Target, thymidylate kinase from Ferrimicrobium: MLEGPDRVGKSTQVEQLAHLLRQRGRSVLVSREPGGDALGEAIRTMVLASHLDPWTEIFLFLAGRARHLDEVIEPALAHGELVLLDRYTPSTLVYQGAELGDEVVAELCSLPVFRTPELTIILDRELPLAELEASDRFESTGLAGWQVRRSRYLSFSHRFGWTTVSGEGSEEEVVLRLLDVLTAAGIIE

Starting nanobody (VHH): QVQLQESGGGLVQPGGSLRLSCAASGRIFSGYLMSWFRQAPGKEREFVAVANWIVDLAFYADSVQGRFTVSRDDAKNTVYLQMNSLKPEDTAVYYCAILDDSPLVYEDSYWGQGTQVTVSA

In silico complex, binder last:
């Protein structure tokens, strides 16, 4: 799993990491949540379009997660593929936990239907000024909101023993750190 | 590095029609959702429409359902909002947005500068 707040370069790193692993001869599935299949895309669109209460929102996301695991992730793992997943339980804790309470959301995400990833990586960096300015035009919690989410990712990383990786530096420097972490965890050789 | 430019706004009489355009430049990933929002003077921004072209779904705010239609032209990287049967309540600045693959918050969005739509007798 690759996780982190918005604007840390996560999508770029998922693409680069997948490309590099495939060049090394690994079969790699890249997926994301919500999304990743037809139900997940429908859920993503519906949540975006609707002003849902926090309980309805989390149940939709978790329903999508269960289907995504059953139809996409578990079959790929059974065929020996490496799965790179963009967003999973850490996002649910950081975003829905803020609305509903961390412990309630942690318990929901721990239900037996939800697979625990072999490795969870939190990508972390300071917010670049250009990214903040681009995102802050209409309704933004601005720097304060982004800092709260970053702090929550780091707090959960410490609590749950996830791996925090620095997103500072060039894209090439960051992808090499991600490769080192995968190697140290025994995910790749 | 995504830039969005809305156009097609203007003054129209009640019952009239307008077609808004949103041209995108820069890198657009296929998983991004392009959507429409609007903001009337003194009011909060509100959702108008979104379409997911991967699964052929569209959602509209209740206030515009049946009157507005979203479409796109992939060759031009442009989405459209066809607005029919316009009402004075539709008067607002209309914005397009690209909502990236973040499932949870608007903070990952790219917004245009807006185009004014005025519906008045």
């Amino acid at each position: 799993m690759l996780e982190g707040p918005d604007r840390v370069g996560k999508s770029t790193q998922v693409e680069q990491l997948a490309h590099l692993l495939r060049q090394r001869g690994r079969s790699v599935l890249v997926s994301r949540e919500p999304g990743g299949d037809a139900l997940g895309e429908a859920i993503r669109t519906m949540v975006l379009a609707s002003h849902l209460d926090p309980w309805t929102e989390i149940f939709l996301f978790l329903a999508g997660r269960a289907r995504h695991l059953d139809e996409v992730i578990e079959p790929a793992l059974a065929h020996g593929e490496l799965v790179l997943l963009d967003r999973y339980t850490p996002s649910t804790l950081v975003y829905q936990g803020a609305e509903l309470g961390d412990e309630v959301v942690a318990e929901l995400c721990s239900l037996p239907v939800f697979r625990t990833p072999e490795l969870t990586i939190i990508l972390d960096r300071e917010l670049p000024l250009a990214e903040l300015e681009a995102s802050d035009r209409f309704e933004s919690t601005g720097l304060a909101g982004w800092q709260v989410r970053r702090s929550r990712y780091l707090s959960f990383s410490h609590r749950f023993g996830w791996t925090t990786v620095s997103g500072e530096g060039s894209e090439e420097e960051v992808v090499l750190r991600l490769l080192d972490v995968l190697t140290a965890a025994g995910i790749i050789e | 590095q995504v830039q969005l430019q809305e156009s097609g706004g203007g003054l129209v009489q009640p019952g009239g029609s307008l077609r808004l355009s949103c041209a995108a430049s820069g890198r657009i990933f296929s998983g991004y959702l392009m959507s429409w929002f609007r903001q009337a003077p003194g009011k909060e921004r509100e959702f108008v429409a979104v379409a997911n072209w991967i699964v052929d779904l569209a959602f509209y705010a209740d206030s515009v359902q049946g009157r507005f239609t979203v479409s796109r032209d992939d060759a031009k990287n442009t989405v459209y909002l066809q607005m029919n049967s316009l009402k004075p309540e539709d008067t607002a600045v209309y914005y397009c947005a690209i909502l990236d693959d973040s499932p949870l918050v608007y903070e990952d969005s790219y917004w245009g500068q807006g185009t004014q739509v005025t519906v008045s007798a």

Residues are numbered sequentially along each chain, not by an antibody scheme. All structures and outcomes here were computed, so the effects on binding, however believable, have not been measured.

The site centered on a helical stretch of the target from A38 to A49, with charged E41 and R44 next to polar T45 and nonpolar M46, L48 and A49. The nanobody covered it with CDR1, CDR2 and framework residue F47. CDR3 reached into a neighboring region containing the target's F61 and Y95, the loop residues D6, R7 and R87, and helical R149. Each round was compared with the template, meaning the best design up to that point.

## Round 1: N52→T

The CDR2 mutation N52→T sharply reduced predicted binding. In the template, N52 lay against the target's T45 and hydrogen-bonded to it, as well as to the side chain and backbone of E41. The variant could not be placed reliably on the target. Threonine is polar too, but its hydroxyl sits closer to the backbone and probably could not reproduce the bonding of the asparagine amide.

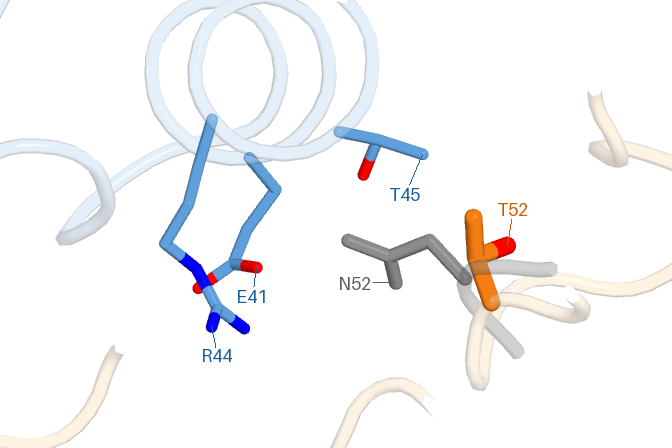
N52→T, laid onto the earlier design's pose near target E41, R44 and T45, with the old side chain gray, the new one orange and target residues blue. These views use one predicted model apiece and draw its polar contacts as dashes; the text goes by what most predictions agree on, which may be fewer bonds.

## Round 2: E107→Y

With E107→Y in CDR3, predicted binding was essentially unchanged. The glutamate had formed a salt bridge with the target's R149 and a backbone hydrogen bond to R7. Tyrosine lost both but rested against R149 and T141. Elsewhere, the binder's R27 picked up target T12 and E171 and its F29 met S11, while its V105 left Y95. Gains and losses may have canceled, and the template was kept.

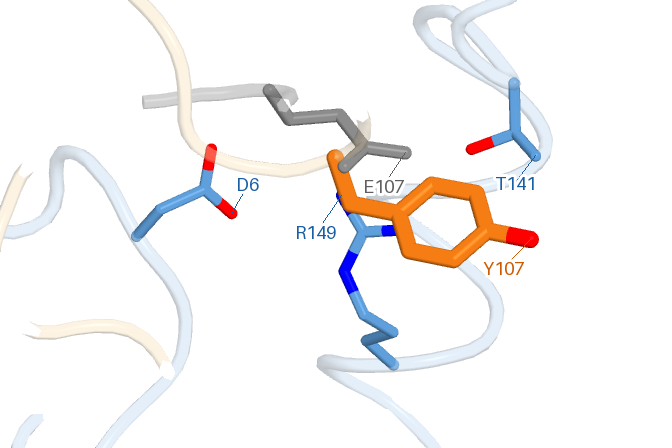
E107→Y with target D6, T141 and R149.

## Round 3: L33→F

L33→F, in CDR1, came out behind in the prediction. Leucine had nestled against the target's R44 and L48. Phenylalanine kept those neighbors and added T45, but the backbone hydrogen bond from the binder's G31 to R44 disappeared. The ring may have nudged CDR1 out of position, at a cost the extra packing did not repay.

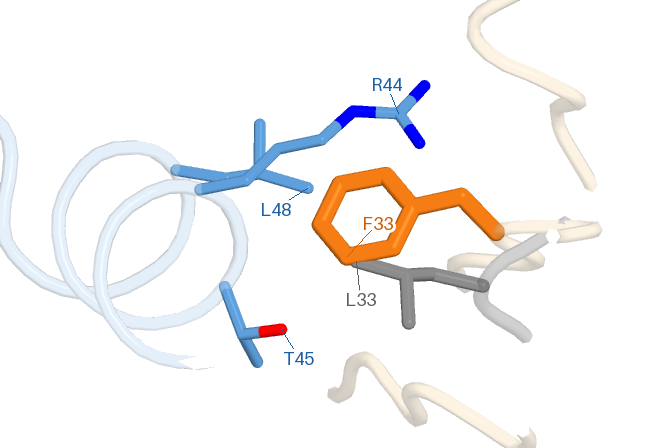
L33→F beside target R44, T45 and L48.

## Round 4: V55→I

Predicted binding stayed level with V55→I. This CDR2 valine touched the target's A38 and E41, and isoleucine extended that contact to A42. The binder's F29 also reached target S11, and its D108 made a backbone hydrogen bond to R7. There seemed to be room for another methylene but little reward for it, so valine stayed.

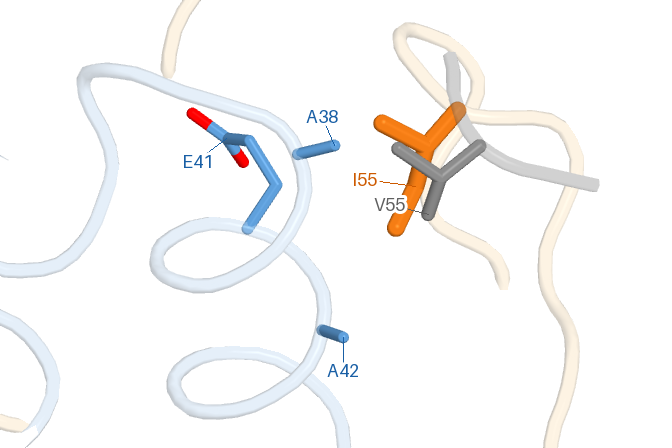
V55→I next to target A38, E41 and A42.

## Round 5: L33→Y

L33→Y was computed to be strongly unfavorable. Leucine's fit against the target's R44 and L48 gave way to a complex with no dependable geometry. Tyrosine has the bulk of the phenylalanine from round 3, plus a hydroxyl that needs water or a hydrogen-bonding partner. That would plausibly make it an even poorer match for a snug, largely nonpolar spot.

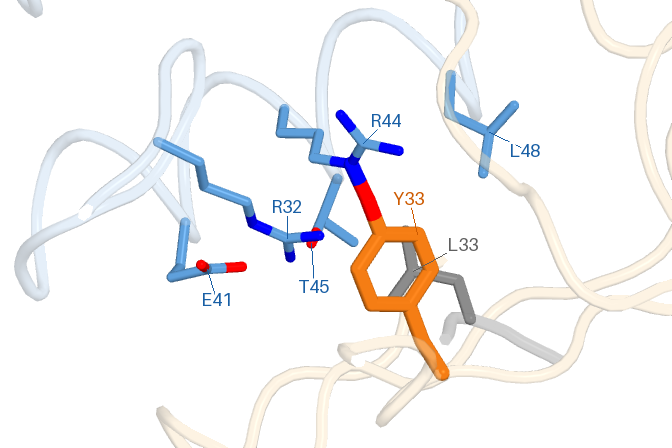
L33→Y among target R32, E41, R44, T45 and L48.

## Round 6: P103→L

The CDR3 mutation P103→L made no appreciable difference to predicted binding. Proline had leaned on the target's R87, whereas leucine leaned on F61. Exchanging one packing partner for another was apparently an even trade, which also suggested that the loop did not depend on proline's rigidity. The mutation was not carried forward.

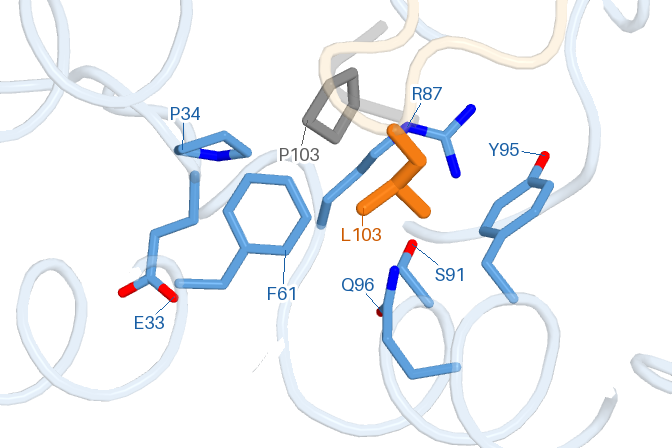
P103→L with target E33, P34, F61, R87, S91, Y95 and Q96.

## Round 7: L33→V/D100→Y/S102→K

L33→V/D100→Y/S102→K fell far behind in the prediction. In the template, L33 sat on the target's R44 and L48, while D100 and S102 in CDR3 only grazed R44 and R87, respectively. No trustworthy arrangement emerged for the variant. Valine may have been too short to fill leucine's place, and the other mutations removed a negative charge and added a positive one near target arginines. Their separate effects could not be told apart.

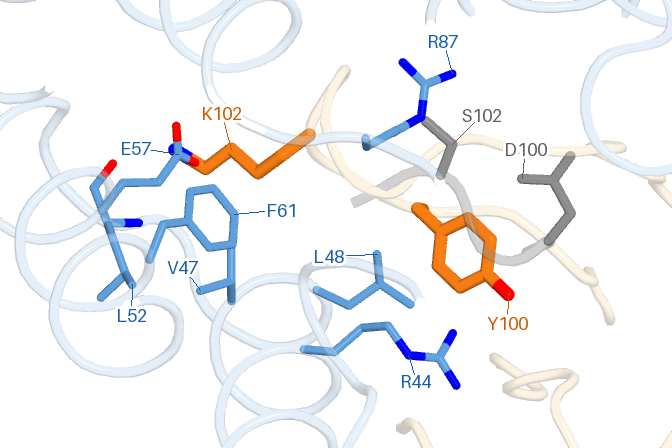
S102→K and D100→Y, laid onto the earlier design's pose near target R44, V47, L48, L52, E57, F61 and R87.

## Round 8: S109→G

S109→G, near the end of CDR3, was predicted to boost binding. Serine had hardly met the target's R7, but glycine hydrogen-bonded to it through the backbone. Glycine can adopt conformations that are awkward for other residues, which may have let the loop settle closer.

CDR1 gained as well: its R27 formed a salt bridge with the target's E171, and its F29 lay against S11 and E15, although the binder's P103 left R87. The R27 bridge and the contact between F29 and S11 had also appeared in round 2 without a net benefit, so they were unlikely to be the whole explanation. This variant became the template, and its model also showed altered contacts along the rest of CDR3.

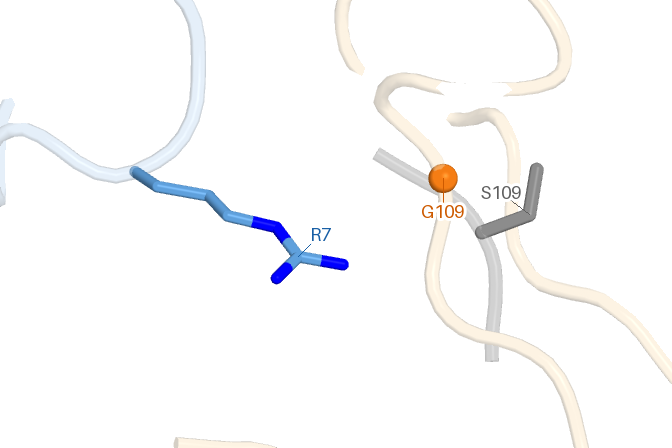
S109→G beside target R7.

## Round 9: L57→S/S102→R/L104→M

Predicted binding was reduced by L57→S/S102→R/L104→M. In CDR2, serine gave up leucine's hold on the target's A42, and the nearby binder residue F59 lost M46. At position 104, methionine kept leucine's contact with target E57 but not with F61.

Serine 102 had touched Y95, and the longer arginine also reached F61 and S91 and hydrogen-bonded to T92. However, it brought its positive charge close to the target's R65. Repulsion and lost hydrophobic packing could both have contributed, and the template was retained.

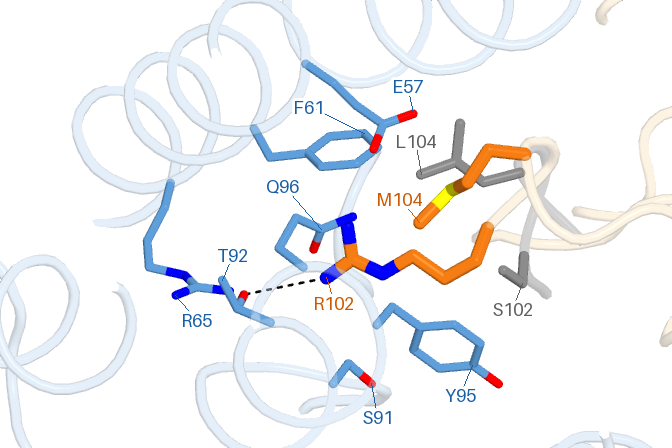
S102→R and L104→M with target E57, F61, R65, S91, T92, Y95 and Q96.

## Round 10: G31→P/D100→E/L104→D

The combination G31→P/D100→E/L104→D was predicted to diminish binding greatly. Proline, which restricts the backbone and lacks an amide hydrogen, lost G31's hydrogen bond to the target's R44. D100 had salt bridges to R32 and R44 in this template, and glutamate only brushed them despite its identical charge. Aspartate at 104 abandoned leucine's packing on the target's F61 and E57, remaining just within reach of the latter, another acid.

The binder's V50 gained contact with T45 and A49, but its R27, F47 and V105 lost E171, L48 and R149, respectively. Each mutation removed something plausibly useful, so none could be singled out.

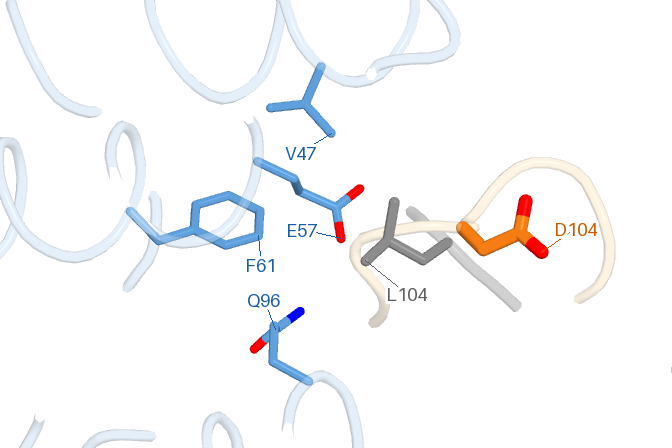
L104→D near target V47, E57, F61 and Q96.

## Round 11: N52→H

N52→H left the design far behind the template in the prediction. Asparagine's hydrogen bonds to the target's E41 and T45 were at stake again, and the variant had no well-defined placement. Histidine can donate and accept hydrogen bonds, but its ring is larger and points them differently. Together with threonine, it suggested that polarity alone was not enough here.

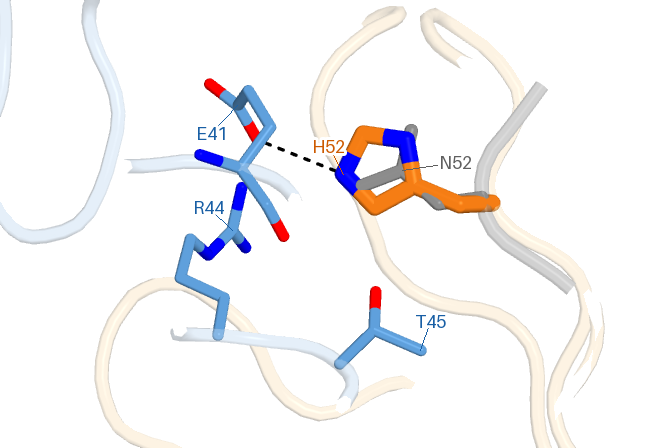
N52→H with target E41, R44 and T45.

## Round 12: S102→G

S102→G left predicted binding about where it was. Serine's contact with the target's Y95 was replaced by glancing approaches to D6, P34 and R87. The serine side chain seemed to contribute little, and added flexibility at this position alone brought no evident benefit. The template stayed as it was.

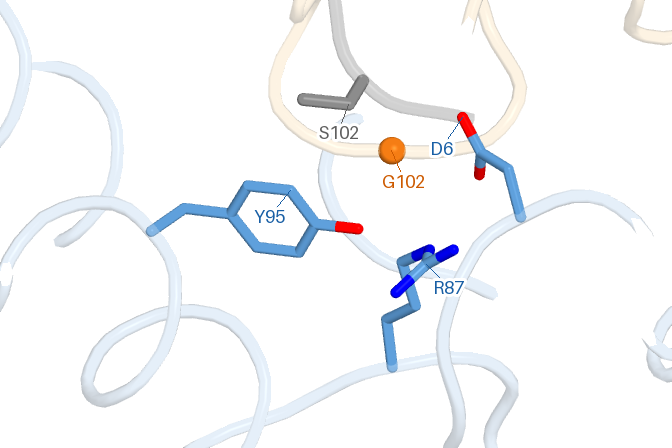
S102→G near target D6, R87 and Y95.

## Round 13: V50→M/I54→R/D100→Y

A large drop in predicted binding followed V50→M/I54→R/D100→Y. In the template's CDR2, V50 rested on the target's L48 and I54 on E41, while D100 paired with R32 and R44. Arginine might look like a natural partner for E41, yet this variant found no convincing fit. Methionine could have crowded the helix, and tyrosine could not supply D100's salt bridges. D100→Y had also featured in round 7, but it was never tried alone.

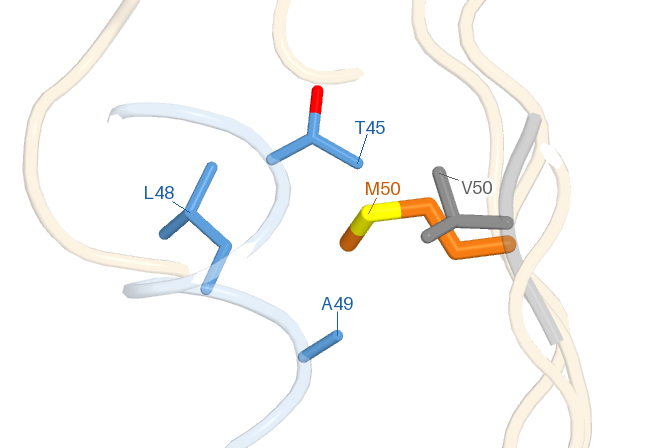
V50→M against target T45, L48 and A49.

## Round 14: N52→D

The prediction for N52→D was unfavorable. Aspartate has nearly the shape of asparagine and still lay against the target's T45, but the hydrogen bonds to E41 and T45 were gone. Its carboxylate could not act as a donor and put a negative charge beside E41. Farther off, the binder's F47 lost L48, D100 lost its bridge to R32, and D101 came away from D6.

Matching the shape may explain why this cost less than threonine or histidine. Across these replacements, the position appeared to need both asparagine's geometry and its neutral amide.

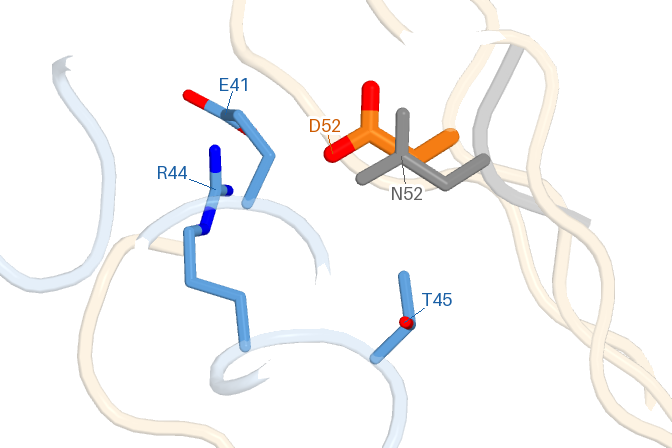
N52→D beside target E41, R44 and T45.

## Round 15: F59→W/D101→R/L104→A

F59→W/D101→R/L104→A was computed to be highly unfavorable, and the modelled complex was too uncertain to read contacts from. In the template, F59 of CDR2 covered the target's T45, M46 and A49. D101 sat near the like-charged D6, but it also made salt bridges to K10 and R87 and a backbone hydrogen bond to R87. L104 lay on E57 and F61.

Tryptophan may have been too large, arginine reversed the charge facing basic residues, and alanine removed most of a hydrophobic side chain. Any of these could have done the damage.

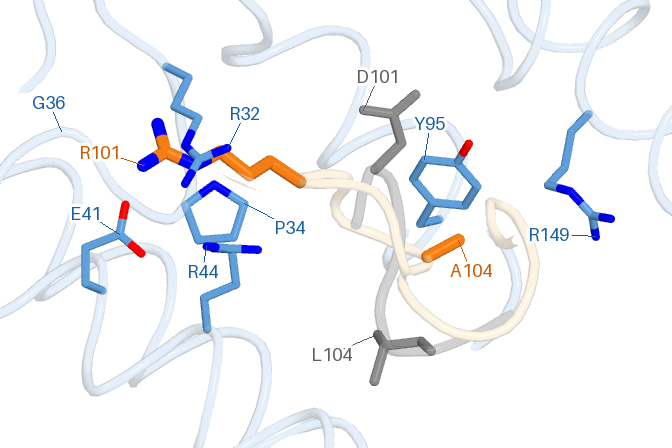
D101→R and L104→A, laid onto the earlier design's pose near target R32, P34, G36, E41, R44, Y95 and R149.

## Round 16: S102→G/P103→G/L104→F

Predicted binding was greatly improved by S102→G/P103→G/L104→F, and the middle of CDR3 rearranged. Position 102 traded packing on the target's Y95 for a backbone hydrogen bond to Q96. Position 103, where proline had touched L48 in this template, now only skimmed E57, Y95 and Q96. Position 104 left E57 and F61, with the new phenyl ring settling on R44, V47 and L48.

The binder's acidic residues changed partners too. D100 gave up R32, formed a salt bridge with R87, hydrogen-bonded to Y95 and touched D6. D101 moved away from D6 and paired with R44, while L99 lost L48.

A reasonable reading is that adjacent glycines let the loop turn so that phenylalanine could reach a nonpolar patch. S102→G alone had been neutral, so the gain needed at least one of the other mutations, but neither was isolated. This variant became the template.

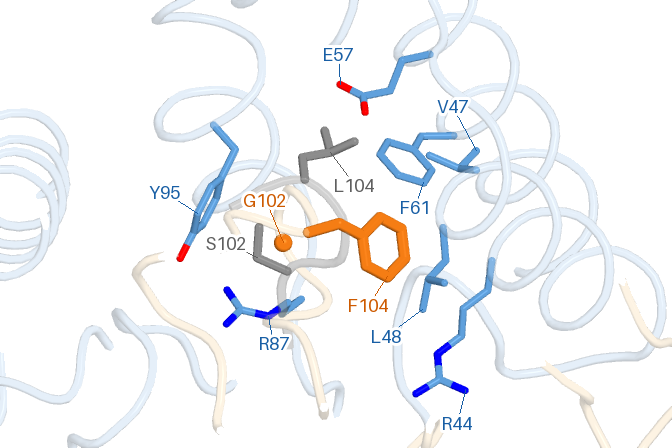
L104→F and S102→G with target R44, V47, L48, E57, F61, R87 and Y95.

## Round 17: N52→H/D100→N/D101→W

N52→H/D100→N/D101→W was predicted to diminish binding severely and yielded no reliable model of the complex. The mutations removed the amide that bonded to the target's E41 and T45, along with the charges through which D100 and D101 paired with R87 and R44. N52→H had been very costly by itself in round 11, so this result said little about either aspartate. The template was kept.

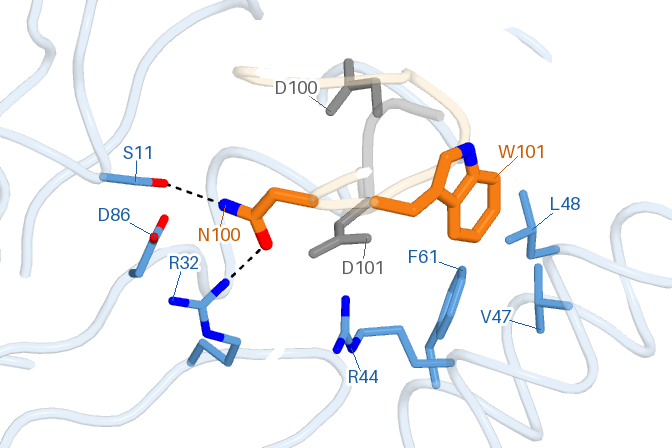
D101→W and D100→N with target S11, R32, R44, V47, L48, F61 and D86.

## The resulting design

The best design overall came from round 16 and carried S102→G/P103→G/L104→F/S109→G. It came out far ahead of the starting nanobody in the prediction, although its modelled interface was only moderately certain.

Final sequence: QVQLQESGGGLVQPGGSLRLSCAASGRIFSGYLMSWFRQAPGKEREFVAVANWIVDLAFYADSVQGRFTVSRDDAKNTVYLQMNSLKPEDTAVYYCAILDDGGFVYEDGYWGQGTQVTVSA

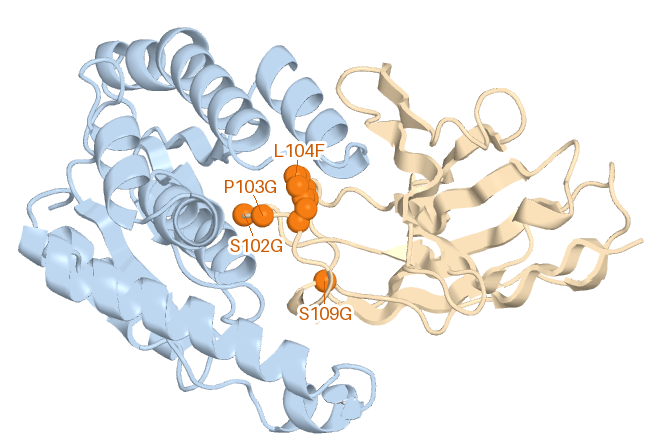
The whole final complex, with the target pale blue, the binder pale orange and the side chains that differ from the start as orange spheres.

The predictions favored a close fit to the target helix around E41 to A49. The clearest requirements were asparagine at binder position 52, bonding to E41 and T45, and leucine at 33, against R44 and L48. Around them, G31 supplied a backbone hydrogen bond, and F47, V50, I54, V55, L57 and F59 supplied hydrophobic cover. Support for these was less direct, and isoleucine served equally well at 55.

In CDR3, the predictions favored glycine at 109 for a backbone bond to the target's R7, and glycines at 102 and 103 together with phenylalanine at 104, which packed on R44, V47 and L48. Aspartates at 100 and 101 complemented R87 and R44, while E107 and D108 paired with R149, though tyrosine had been tolerated at 107.

The computed results argued against aromatic rings at 33 and against threonine, histidine or aspartate at 52. More tentatively, because such changes came only in combinations, they discouraged adding positive charge near the target's arginines, replacing D100, or putting a small or acidic residue at 104.